Computational design of a 68-residue minibinder against a TetR/AcrR family transcriptional regulator

The target was the C-terminal ligand-binding domain-containing protein of the TetR/AcrR family from Amycolatopsis.

Target sequence: MGRATVYRHWPRSDQLLLDVMAGADLPLFKDPEAPVRRWLHRQLRQLADELMAPAVAGLSLTLMQSAIWDPEIARRRDESNKAIGERLEAAIRFAVAGGELTIEVDPANLTAMLVGPIVYRTAMQREAASDDMIARLVDGVGTWR

Starting design, a minibinder: LTQAKKDRMANASLTIQIVPYIKMHLTREEGEPYIDQLWAAENKSKRTGDPKQHARDLERIAAKVRAH

Here is the predicted structure of the unmutated complex.
């Protein structure tokens, strides 16, 4: 597809979008706490609850759509995703080292496995994610002590 | 999440949608003045802390863009 050939670089608009995105960032998986199982459930609970707000869901979906067409937005998406994944992996490694968790999935897939279903249920289906759904997502990471 | 924070996120979403519409439908010469107006609205919002006025400014700019 010729997205790169139709992209027009307008420096002032690129800076505006980056400034707007920086002000709207959400702090997913920051500041892990033991026990990690409870912290992870709380992080996903908060994400699910926030995504039920139309403004939050709308911004999330707008950024996803814009990143398909705009290379600068895509680069920022990749940076954000990398940071989120690193924070989650660090928390999971801490839980494993402490004997809290025996991991049973590839760590590279964890963010998609945990966050994807919540985004689909809330932002796309416009339904609340139940505590049971979140618990089953967390349990899917592995065996928790 | 406060209502003011929700309003600011809605305004961010509007800005992110308006910019690519401008770039897709207007030449750079035609569109740059609207980008300048979007910057002015953003800066005004930061000075005033008034997200409802920001939303009204964004809707006014969007209407001008659509009428171009």
């Amino acid at each position: 597809m010729g997205r790169a050939t139709v992209y027009r670089h307008w420096p002032r608009s690129d800076q505006l979008l980056l400034d707007v995105m920086a002000g709207a960032d959400l702090p997913l998986f920051k500041d892990p706490e033991a026990p990690v199982r409870r912290w992870l459930h709380r992080q996903l609970r908060q994400l699910a609850d926030e995504l039920m707000a139309p403004a939050v869901a709308g911004l999330s979906l707008t950024l996803m759509q814009s990143a398909i067409w705009d290379p600068e937005i895509a680069r920022r998406r990749d940076e954000s995703n990398k940071a989120i994944g690193e924070r989650l992996e660090a928390a999971i490694r801490f839980a494993v080292a402490g004997g809290e968790l025996t991991i049973e999935v590839d760590p590279a897939n964890l963010t998609a496995m945990l966050v994807g279903p919540i985004v689909y249920r809330t932002a796309m289906q416009r339904e609340a994610a139940s505590d049971d759904m979140i618990a089953r997502l967390v349990d899917g990471v592995g065996t928790w002590r | 999440l406060t209502q003011a924070k929700k309003d600011r996120m809605a305004n961010a979403s509007l800005t992110i949608q308006i910019v690519p519409y401008i770039k897709m439908h207007l030449t750079r010469e035609e569109g740059e003045p609207y980008i300048d107006q979007l910057w002015a609205a953003e800066n005004k919002s930061k000075r005033t802390g008034d997200p409802k006025q920001h939303a009204r400014d964004l809707e006014r700019i969007a209407a001008k863009v659509r009428a171009h």

Every structure and every binding outcome below was computed; none was measured in an experiment.

The first variant carried two substitutions, valine 19 to aspartate and aspartate 36 to isoleucine, in the starting design. Val19, on the binder's first helix, packed against the target's Leu17, and Asp36, on the second helix, formed a salt bridge with the target's Arg12. Once both substitutions were made, the binder was predicted to grip the target far more loosely than the starting design did, which therefore remained the running best. Neither new side chain could be placed reliably in the model. The pair probably suffered from a charge set against a nonpolar partner and a nonpolar group set against a charged one, though the two effects cannot be separated.

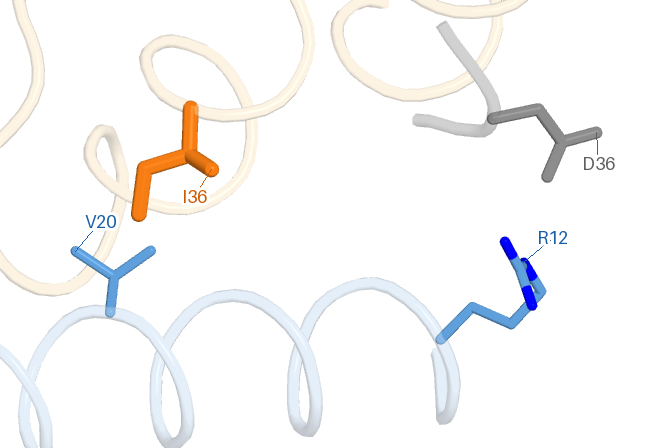
Aspartate 36 to isoleucine, laid onto the earlier design's pose, with the old side chain in gray, the new one in orange and the target's Arg12 and Val20 in blue. In every panel, a dashed line is a polar contact in that particular model; the text follows the consensus of the predictions, so the two can differ.

The next variant combined lysine 23 to tyrosine with leucine 26 to lysine. Lys23, on the first helix, packed on the target's Trp10, hydrogen-bonded to the backbone of its Arg8 and paired with the charge of its Asp14. Leu26, in the loop between the helices, only grazed Trp10. Together the substitutions were predicted to disfavor binding to the target, and neither was kept. Tyr23 packed on the target's Tyr7, Arg8, Trp10 and Ser13 and hydrogen-bonded to Ser13, while Lys26 settled on nothing. The lost salt bridge to Asp14 may have outweighed the added aromatic contact.

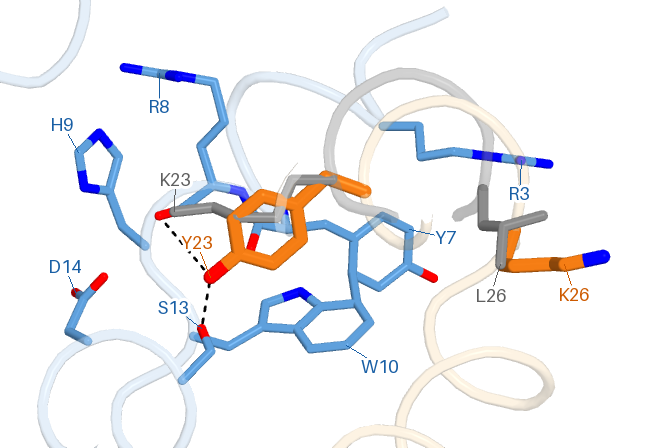
Lysine 23 to tyrosine and leucine 26 to lysine, with the target's Arg3, Tyr7, Arg8, His9, Trp10, Ser13 and Asp14.

Alanine 12 to proline was then made alone. Ala12 lay within the first helix and packed its small side chain on the target's Leu59. The variant showed poorer predicted binding, and the starting design stood. The model offered no dependable position for the proline. Proline fits badly inside a helix, so the likely cause was strain in the binder itself rather than a lost contact.

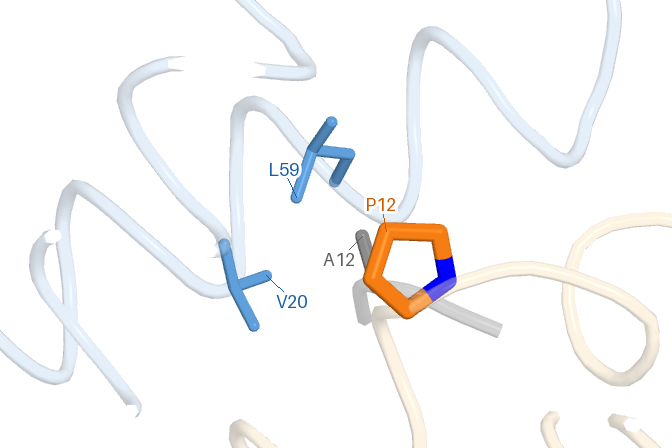
Alanine 12 to proline, laid onto the earlier design's pose, with the target's Val20 and Leu59.

Another pair joined isoleucine 16 to glutamine and tryptophan 39 to glutamate. Ile16, on the first helix, sat among the target's Leu17, Val20, Thr62 and Leu63. Trp39, on the second, packed on the target's Arg12, Gln15, Leu16 and Asp19 and hydrogen-bonded to the backbone of Arg12. With both changes made, predicted binding to the target went down, and neither was carried forward. No trustworthy contacts were modelled for either new residue. Both substitutions put polar groups where large nonpolar surfaces had been, which probably cost packing, but the share of each is unknown.

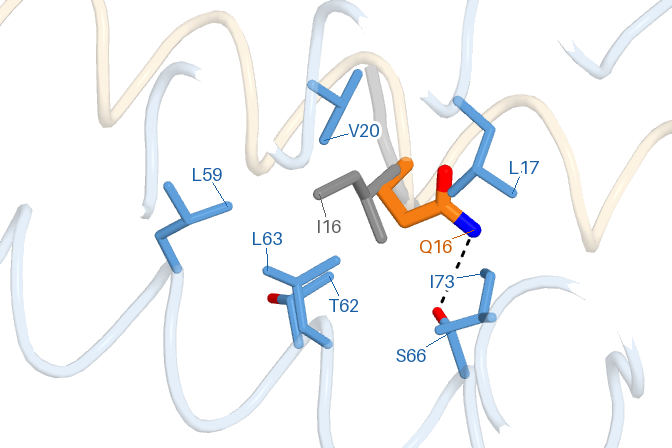
Isoleucine 16 to glutamine, with the target's Leu17, Val20, Leu59, Thr62, Leu63, Ser66 and Ile73.

Position 39 changed again in a variant with glutamate 32 to tyrosine and tryptophan 39 to proline. Glu32, on the second helix, had only slight contact with the target's Trp10; Trp39 made the contacts just described. As far as predicted binding to the target went, the pair was detrimental, and the running best was unchanged. Tyr32 packed on the target's Trp10 and Arg12, but Pro39 scarcely reached Leu16. Elsewhere, Lys23 exchanged its salt bridge with the target's Asp14 for one with Asp70, and Leu1 lost its packing on Glu50. The loss of the broad indole surface at position 39 probably mattered, although the variant does not isolate it.

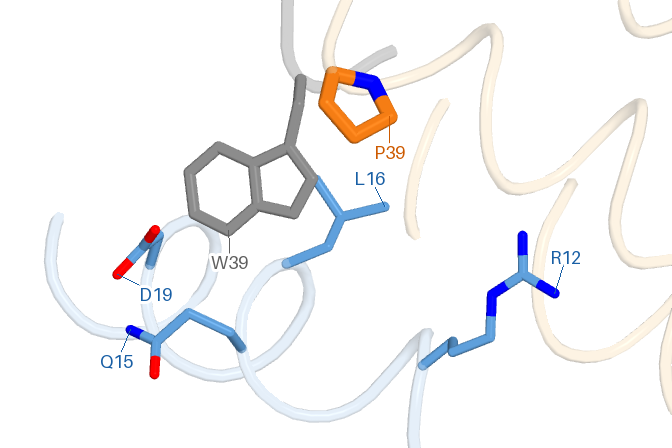
Tryptophan 39 to proline, with the target's Arg12, Gln15, Leu16 and Asp19.

Valine 19 to phenylalanine was paired with isoleucine 22 to valine, both on the first helix. Val19 packed on the target's Leu17 and Ile22 on its Trp10. Once these were in place, the binder was predicted to hold the target far more loosely than the running best did, and both were dropped. Neither new side chain had a pose that could be relied on. One residue had grown and the other had shrunk, so a poorer fit in size is a reasonable guess.

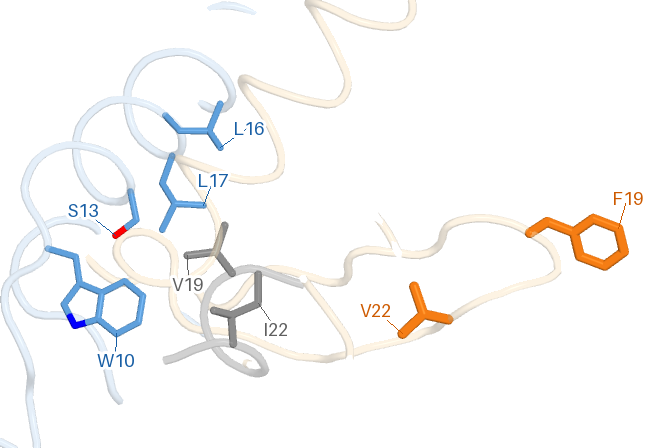
Valine 19 to phenylalanine and isoleucine 22 to valine, laid onto the earlier design's pose, with the target's Trp10, Ser13, Leu16 and Leu17.

Leucine 38 to tryptophan was tested alone. Leu38, on the second helix, packed on the target's Leu16. The substitution, within the binding region of the binder, was predicted to disfavor binding to the target, and leucine was retained. The model could not place Trp38 with confidence. The larger side chain was possibly too bulky for the space beside Leu16.

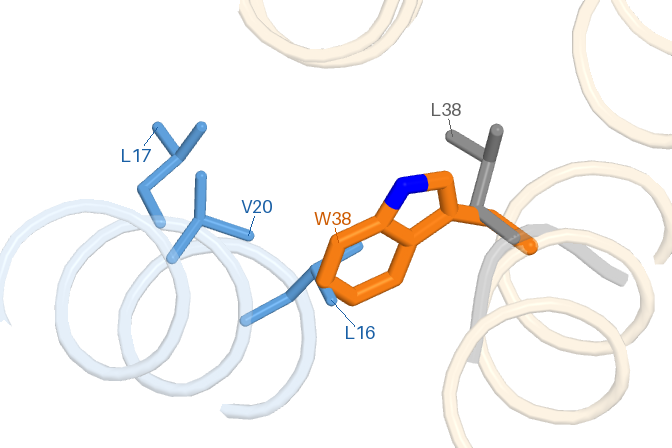
Leucine 38 to tryptophan, laid onto the earlier design's pose, with the target's Leu16, Leu17 and Val20.

Glutamate 42 to tyrosine was also a single substitution. Glu42, on the second helix, packed on the target's Leu16 but lay close to Asp19, which carries the same negative charge. The variant showed better predicted binding and became the running best. Tyr42 packed on the target's Leu16, Asp19 and Val20 and hydrogen-bonded to the backbone of Asp19. Ser13 gained a hydrogen bond to the backbone of the target's Leu59, while Lys46 lost its salt bridge with Asp19. Relief of the repulsion between like charges, together with the aromatic packing, probably explains the gain.

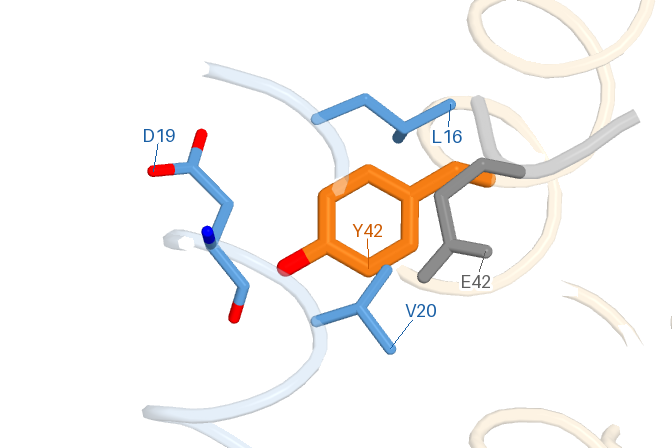
Glutamate 42 to tyrosine, with the target's Leu16, Asp19 and Val20.

On that background, leucine 26 was changed to aspartate. The loop leucine still made only fleeting contact with the target's Trp10. With this substitution, predicted binding to the target went up, and aspartate 26 was carried forward. Yet Asp26 merely brushed Trp10, as the leucine had. The modelled contacts do not explain the improvement.

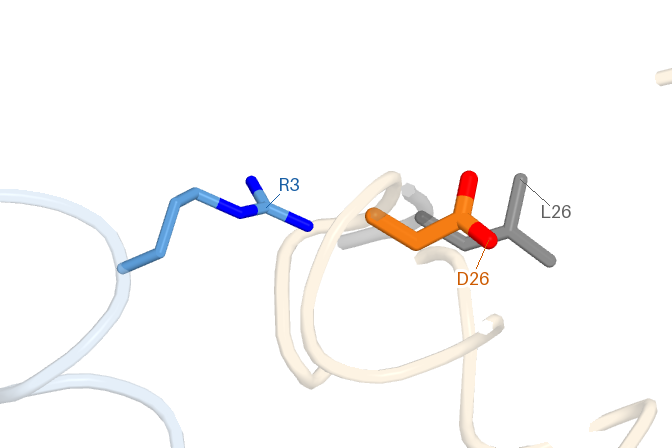
Leucine 26 to aspartate, with the target's Arg3.

The following variant combined lysine 5 to glutamate with aspartate 26 to leucine, the latter undoing the preceding change. Lys5, on the first helix, packed on the target's Leu26 and hydrogen-bonded to the backbone of its Asp25; the binder's Asp26 only skimmed Trp10. As far as predicted binding to the target went, the pair was strongly detrimental, and the running best kept Lys5 and Asp26. Glu5 held no steady contact, and the binder's Leu26 touched the target's Arg3 and Trp10 only lightly. Salt bridges from Lys23 to the target's Asp70 and from Glu32 to its Arg12 also disappeared. A negative charge brought near the target's Asp25 was probably unfavorable.

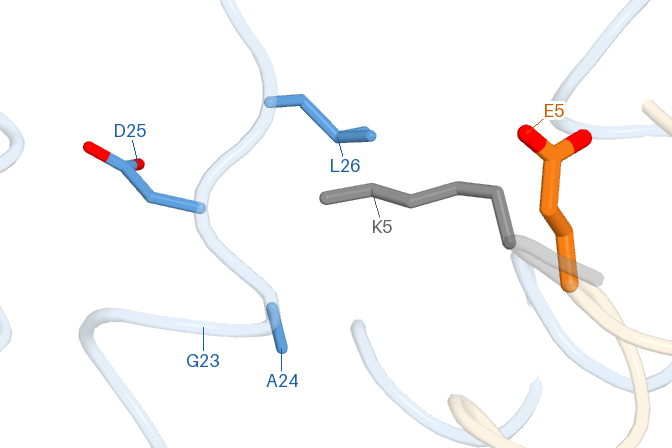
Lysine 5 to glutamate, with the target's Gly23, Ala24, Asp25 and Leu26.

Two more first-helix positions changed together: lysine 6 to leucine and serine 13 to asparagine. Lys6 packed on the target's Ala53, and Ser13 packed on Leu59 and hydrogen-bonded to that residue's backbone. Once both were made, the binder was predicted to grip the target more tightly than the running best did, and both were carried forward. Leu6 packed on the target's Ala55. Asn13 packed on Leu59 and Thr62 and hydrogen-bonded to Thr62 and to the backbone of Gly58. The longer polar side chain at position 13 may have helped by reaching more partners, but the contribution of Leu6 was not separated from it.

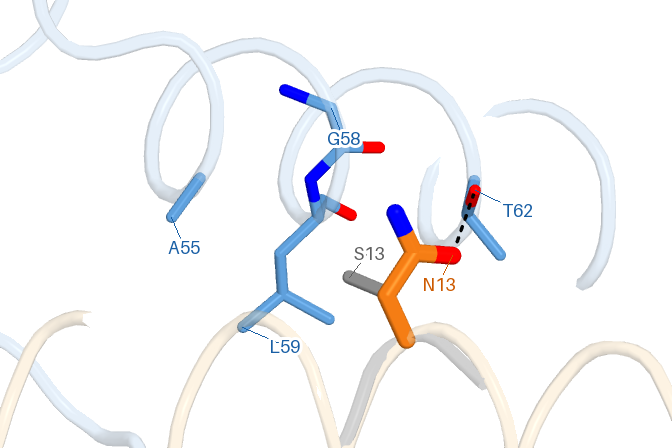
Serine 13 to asparagine, with the target's Ala55, Gly58, Leu59 and Thr62.

Histidine 25 to glutamine, near the end of the first helix, replaced a residue with no steady contact with the target. The substitution was predicted to have a neutral influence on binding, and histidine stayed in the running best. Gln25 made no steady contact either, which is consistent with the lack of effect.

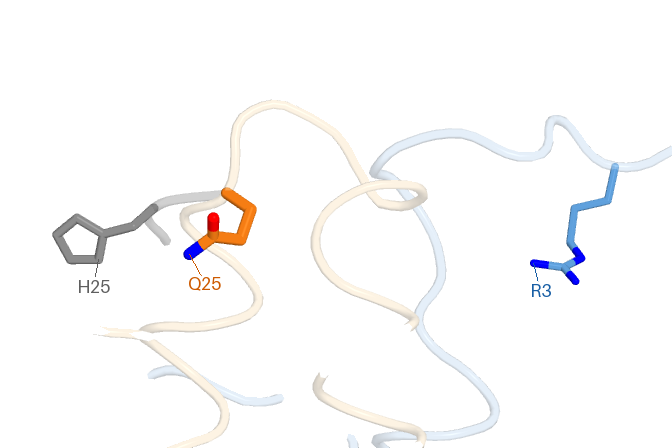
Histidine 25 to glutamine, with the target's Arg3.

Aspartate 36 to lysine and leucine 38 to phenylalanine were made together on the second helix. Asp36 formed its salt bridge with the target's Arg12, and Leu38 packed on Leu16. The variant showed far poorer predicted binding, and both original residues were kept. Lys36 found no stable partner and Phe38 had only marginal contact with Leu16. Packing of the binder's Ile22 on the target's Trp10 was also lost. Placing a positive charge near Arg12 was probably harmful, though the change at position 38 may have contributed.

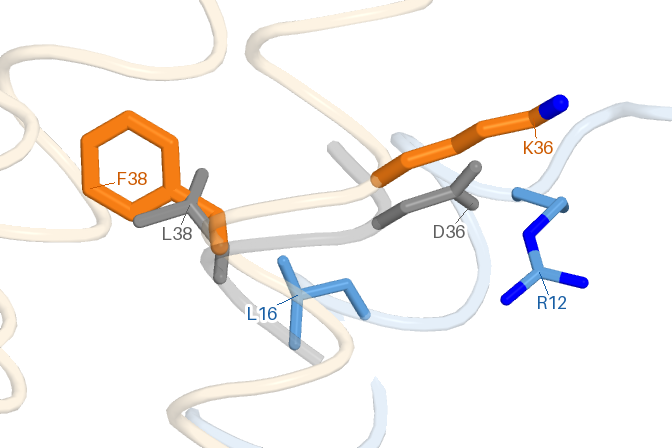
Aspartate 36 to lysine and leucine 38 to phenylalanine, with the target's Arg12 and Leu16.

The next pair was methionine 9 to glycine and glycine 31 to asparagine. Met9, on the first helix, packed on the target's Ala24, Leu26, Val56 and Leu59, whereas Gly31, on the second, had only faint contact with Trp10. With both made, predicted binding to the target went down by a large margin, and the running best was left as it was. Neither residue was modelled in a dependable position. Glycine has no side chain to replace methionine's nonpolar contacts, so that loss is the likelier cause, though it was not tested alone.

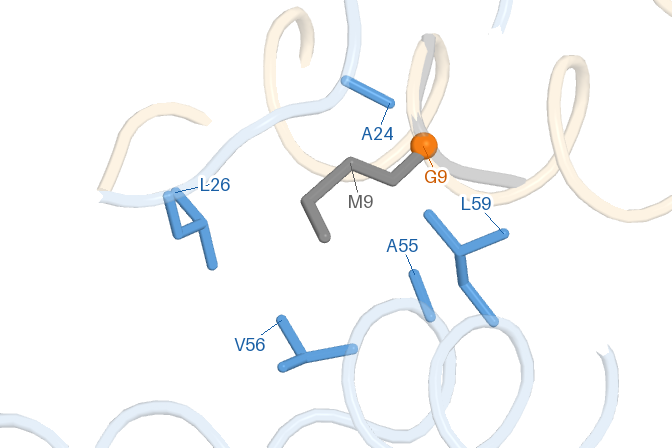
Methionine 9 to glycine, laid onto the earlier design's pose, with the target's Ala24, Leu26, Ala55, Val56 and Leu59.

Proline 20 to valine was combined with aspartate 26 to leucine. Pro20, on the first helix, had no steady contact with the target, and the binder's Asp26 still only grazed Trp10. As far as predicted binding to the target went, the pair was beneficial, and both changes entered the running best. Val20 came lightly against the target's Ser66, Trp69, Asp70 and Ile73, and the binder's Leu26 just touched Arg3. Ile16 regained packing on the target's Val20, while Lys5 lost its contacts with Ala24 and Asp25. Replacing proline within a helix may have helped, but the variant does not show which substitution was responsible.

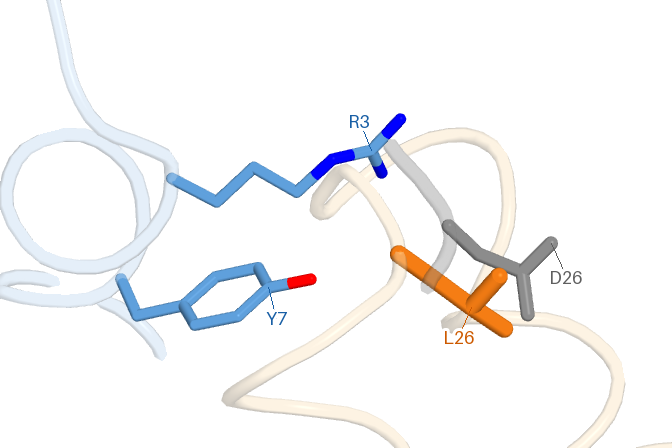
Aspartate 26 to leucine, with the target's Arg3 and Tyr7.

Isoleucine 16 to histidine was tested alone. Ile16 packed on the target's Leu17, Val20, Thr62 and Leu63. Once it was replaced, the binder was predicted to grip the target far more loosely than the running best did, so isoleucine remained. His16 kept packing on Leu17 and Thr62 and gained a hydrogen bond to Ser66, but lost Val20 and Leu63. One new polar contact probably did not repay the loss of nonpolar packing.

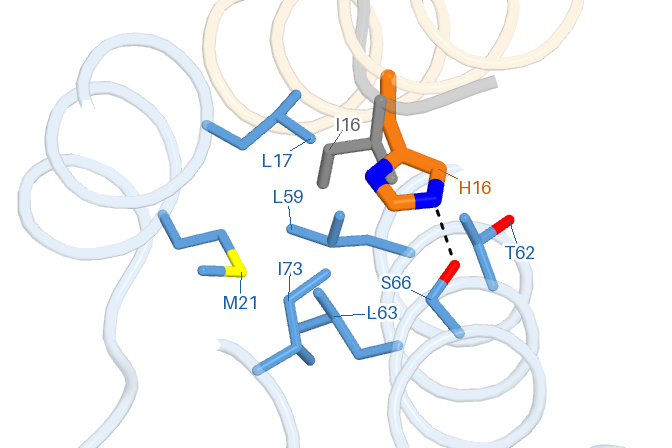
Isoleucine 16 to histidine, with the target's Leu17, Met21, Leu59, Thr62, Leu63, Ser66 and Ile73.

Glutamine 17 to histidine and arginine 28 to glutamate formed another pair. Gln17, on the first helix, lightly touched the target's Thr62; Arg28, on the second, packed on Trp10 and hydrogen-bonded to the backbone of His9. Together they were predicted to disfavor binding to the target, and neither was adopted. His17 packed on and hydrogen-bonded to Thr62. Glu28 still packed on Trp10 but lost the bond to His9, and Asn13 lost its bond to the backbone of Gly58. The contacts do not settle which substitution did the damage.

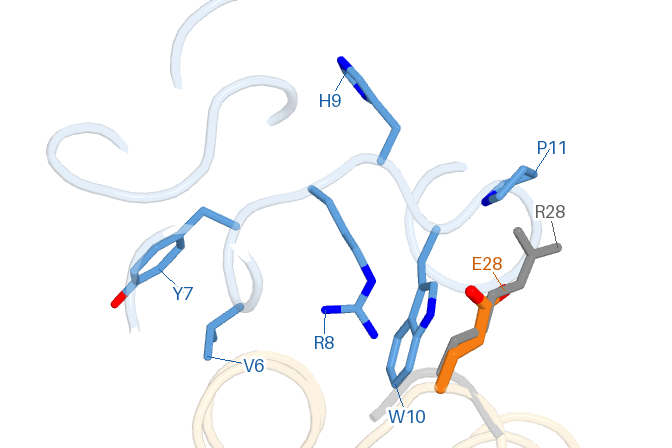
Arginine 28 to glutamate, with the target's Val6, Tyr7, Arg8, His9, Trp10 and Pro11.

Arginine 28 to tyrosine was then made alone, replacing the same contacts with Trp10 and the backbone of His9. The variant showed essentially unchanged predicted binding, and arginine was kept. Tyr28 packed on the target's Arg8 and Trp10 without the hydrogen bond to His9. Aromatic packing probably compensated for the lost bond.

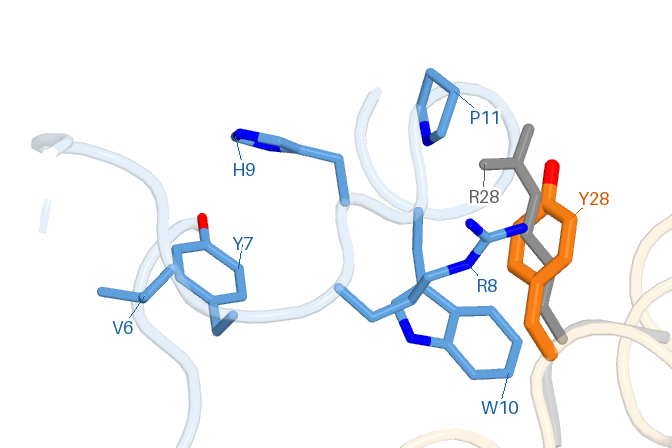
Arginine 28 to tyrosine, with the target's Val6, Tyr7, Arg8, His9, Trp10 and Pro11.

Isoleucine 35 to valine shortened a second-helix side chain that packed on the target's Trp10, Arg12 and Ser13. With it, predicted binding to the target stayed about where it was, and isoleucine was retained. Val35 packed on the same three residues, so the slightly smaller nonpolar group was probably sufficient.

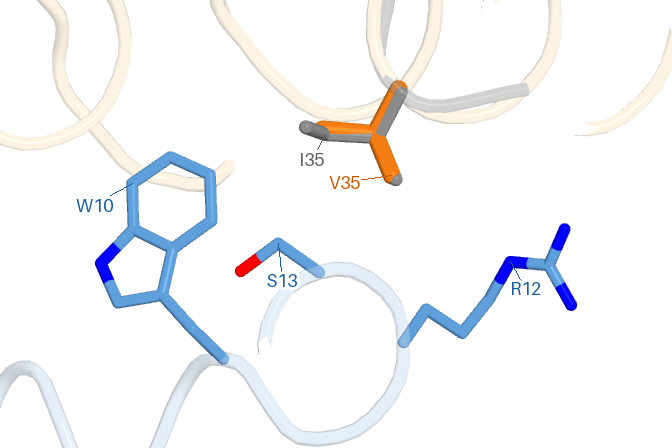
Isoleucine 35 to valine, with the target's Trp10, Arg12 and Ser13.

The overall best was therefore the variant that introduced valine 20 and restored leucine 26. It differed from the starting design by leucine 6, asparagine 13, valine 20 and tyrosine 42, and was predicted to bind far better than that design.

Final design: LTQAKLDRMANANLTIQIVVYIKMHLTREEGEPYIDQLWAAYNKSKRTGDPKQHARDLERIAAKVRAH

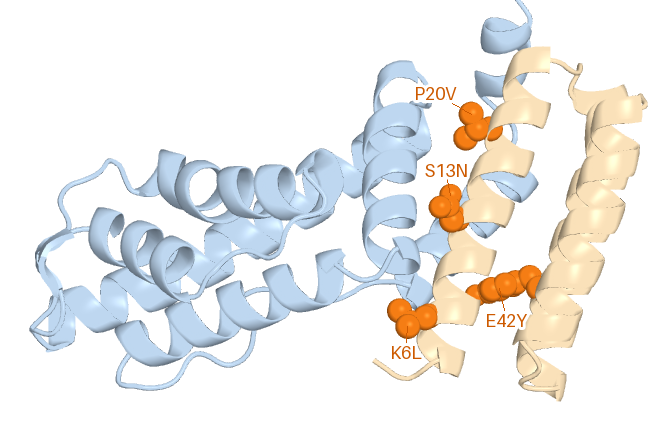
The whole final complex, with the target in pale blue, the binder in pale orange and the side chains that differ from the start as orange spheres.

Taken together, the predictions favored a binder whose first helix presents a nonpolar face to this target. Position 16 gave the clearest evidence: isoleucine suited the pocket formed by the target's Leu17, Val20, Thr62 and Leu63, and histidine alone was strongly unfavorable there. Methionine 9 and valine 19 appeared to serve the same surface, although their replacements were tested only in pairs. Proline was best avoided at position 12. At position 13, asparagine was compatible with the target's mixed patch of Gly58, Leu59 and Thr62, but its benefit was not separated from that of leucine 6.

On the second helix, the predictions favored tyrosine at position 42, where glutamate had faced the target's Asp19, and a leucine rather than a tryptophan at position 38. Tryptophan 39 appeared valuable for its broad packing, and aspartate 36 for its charge pairing with the target's Arg12; every variant at these two positions was predicted to be worse, but always alongside another change. Lysines 5 and 23 likewise seemed to suit the target's acidic residues, with the same reservation.

Around the target's Trp10, requirements were looser. Tyrosine could replace arginine 28, and valine could replace isoleucine 35, with little predicted effect. Position 26 remained unresolved, since aspartate helped when tested alone, yet leucine returned in the overall best together with valine 20. In general, the predictions advised against polar groups in the nonpolar pocket, like charges facing each other, and oversized side chains beside the target's Leu16.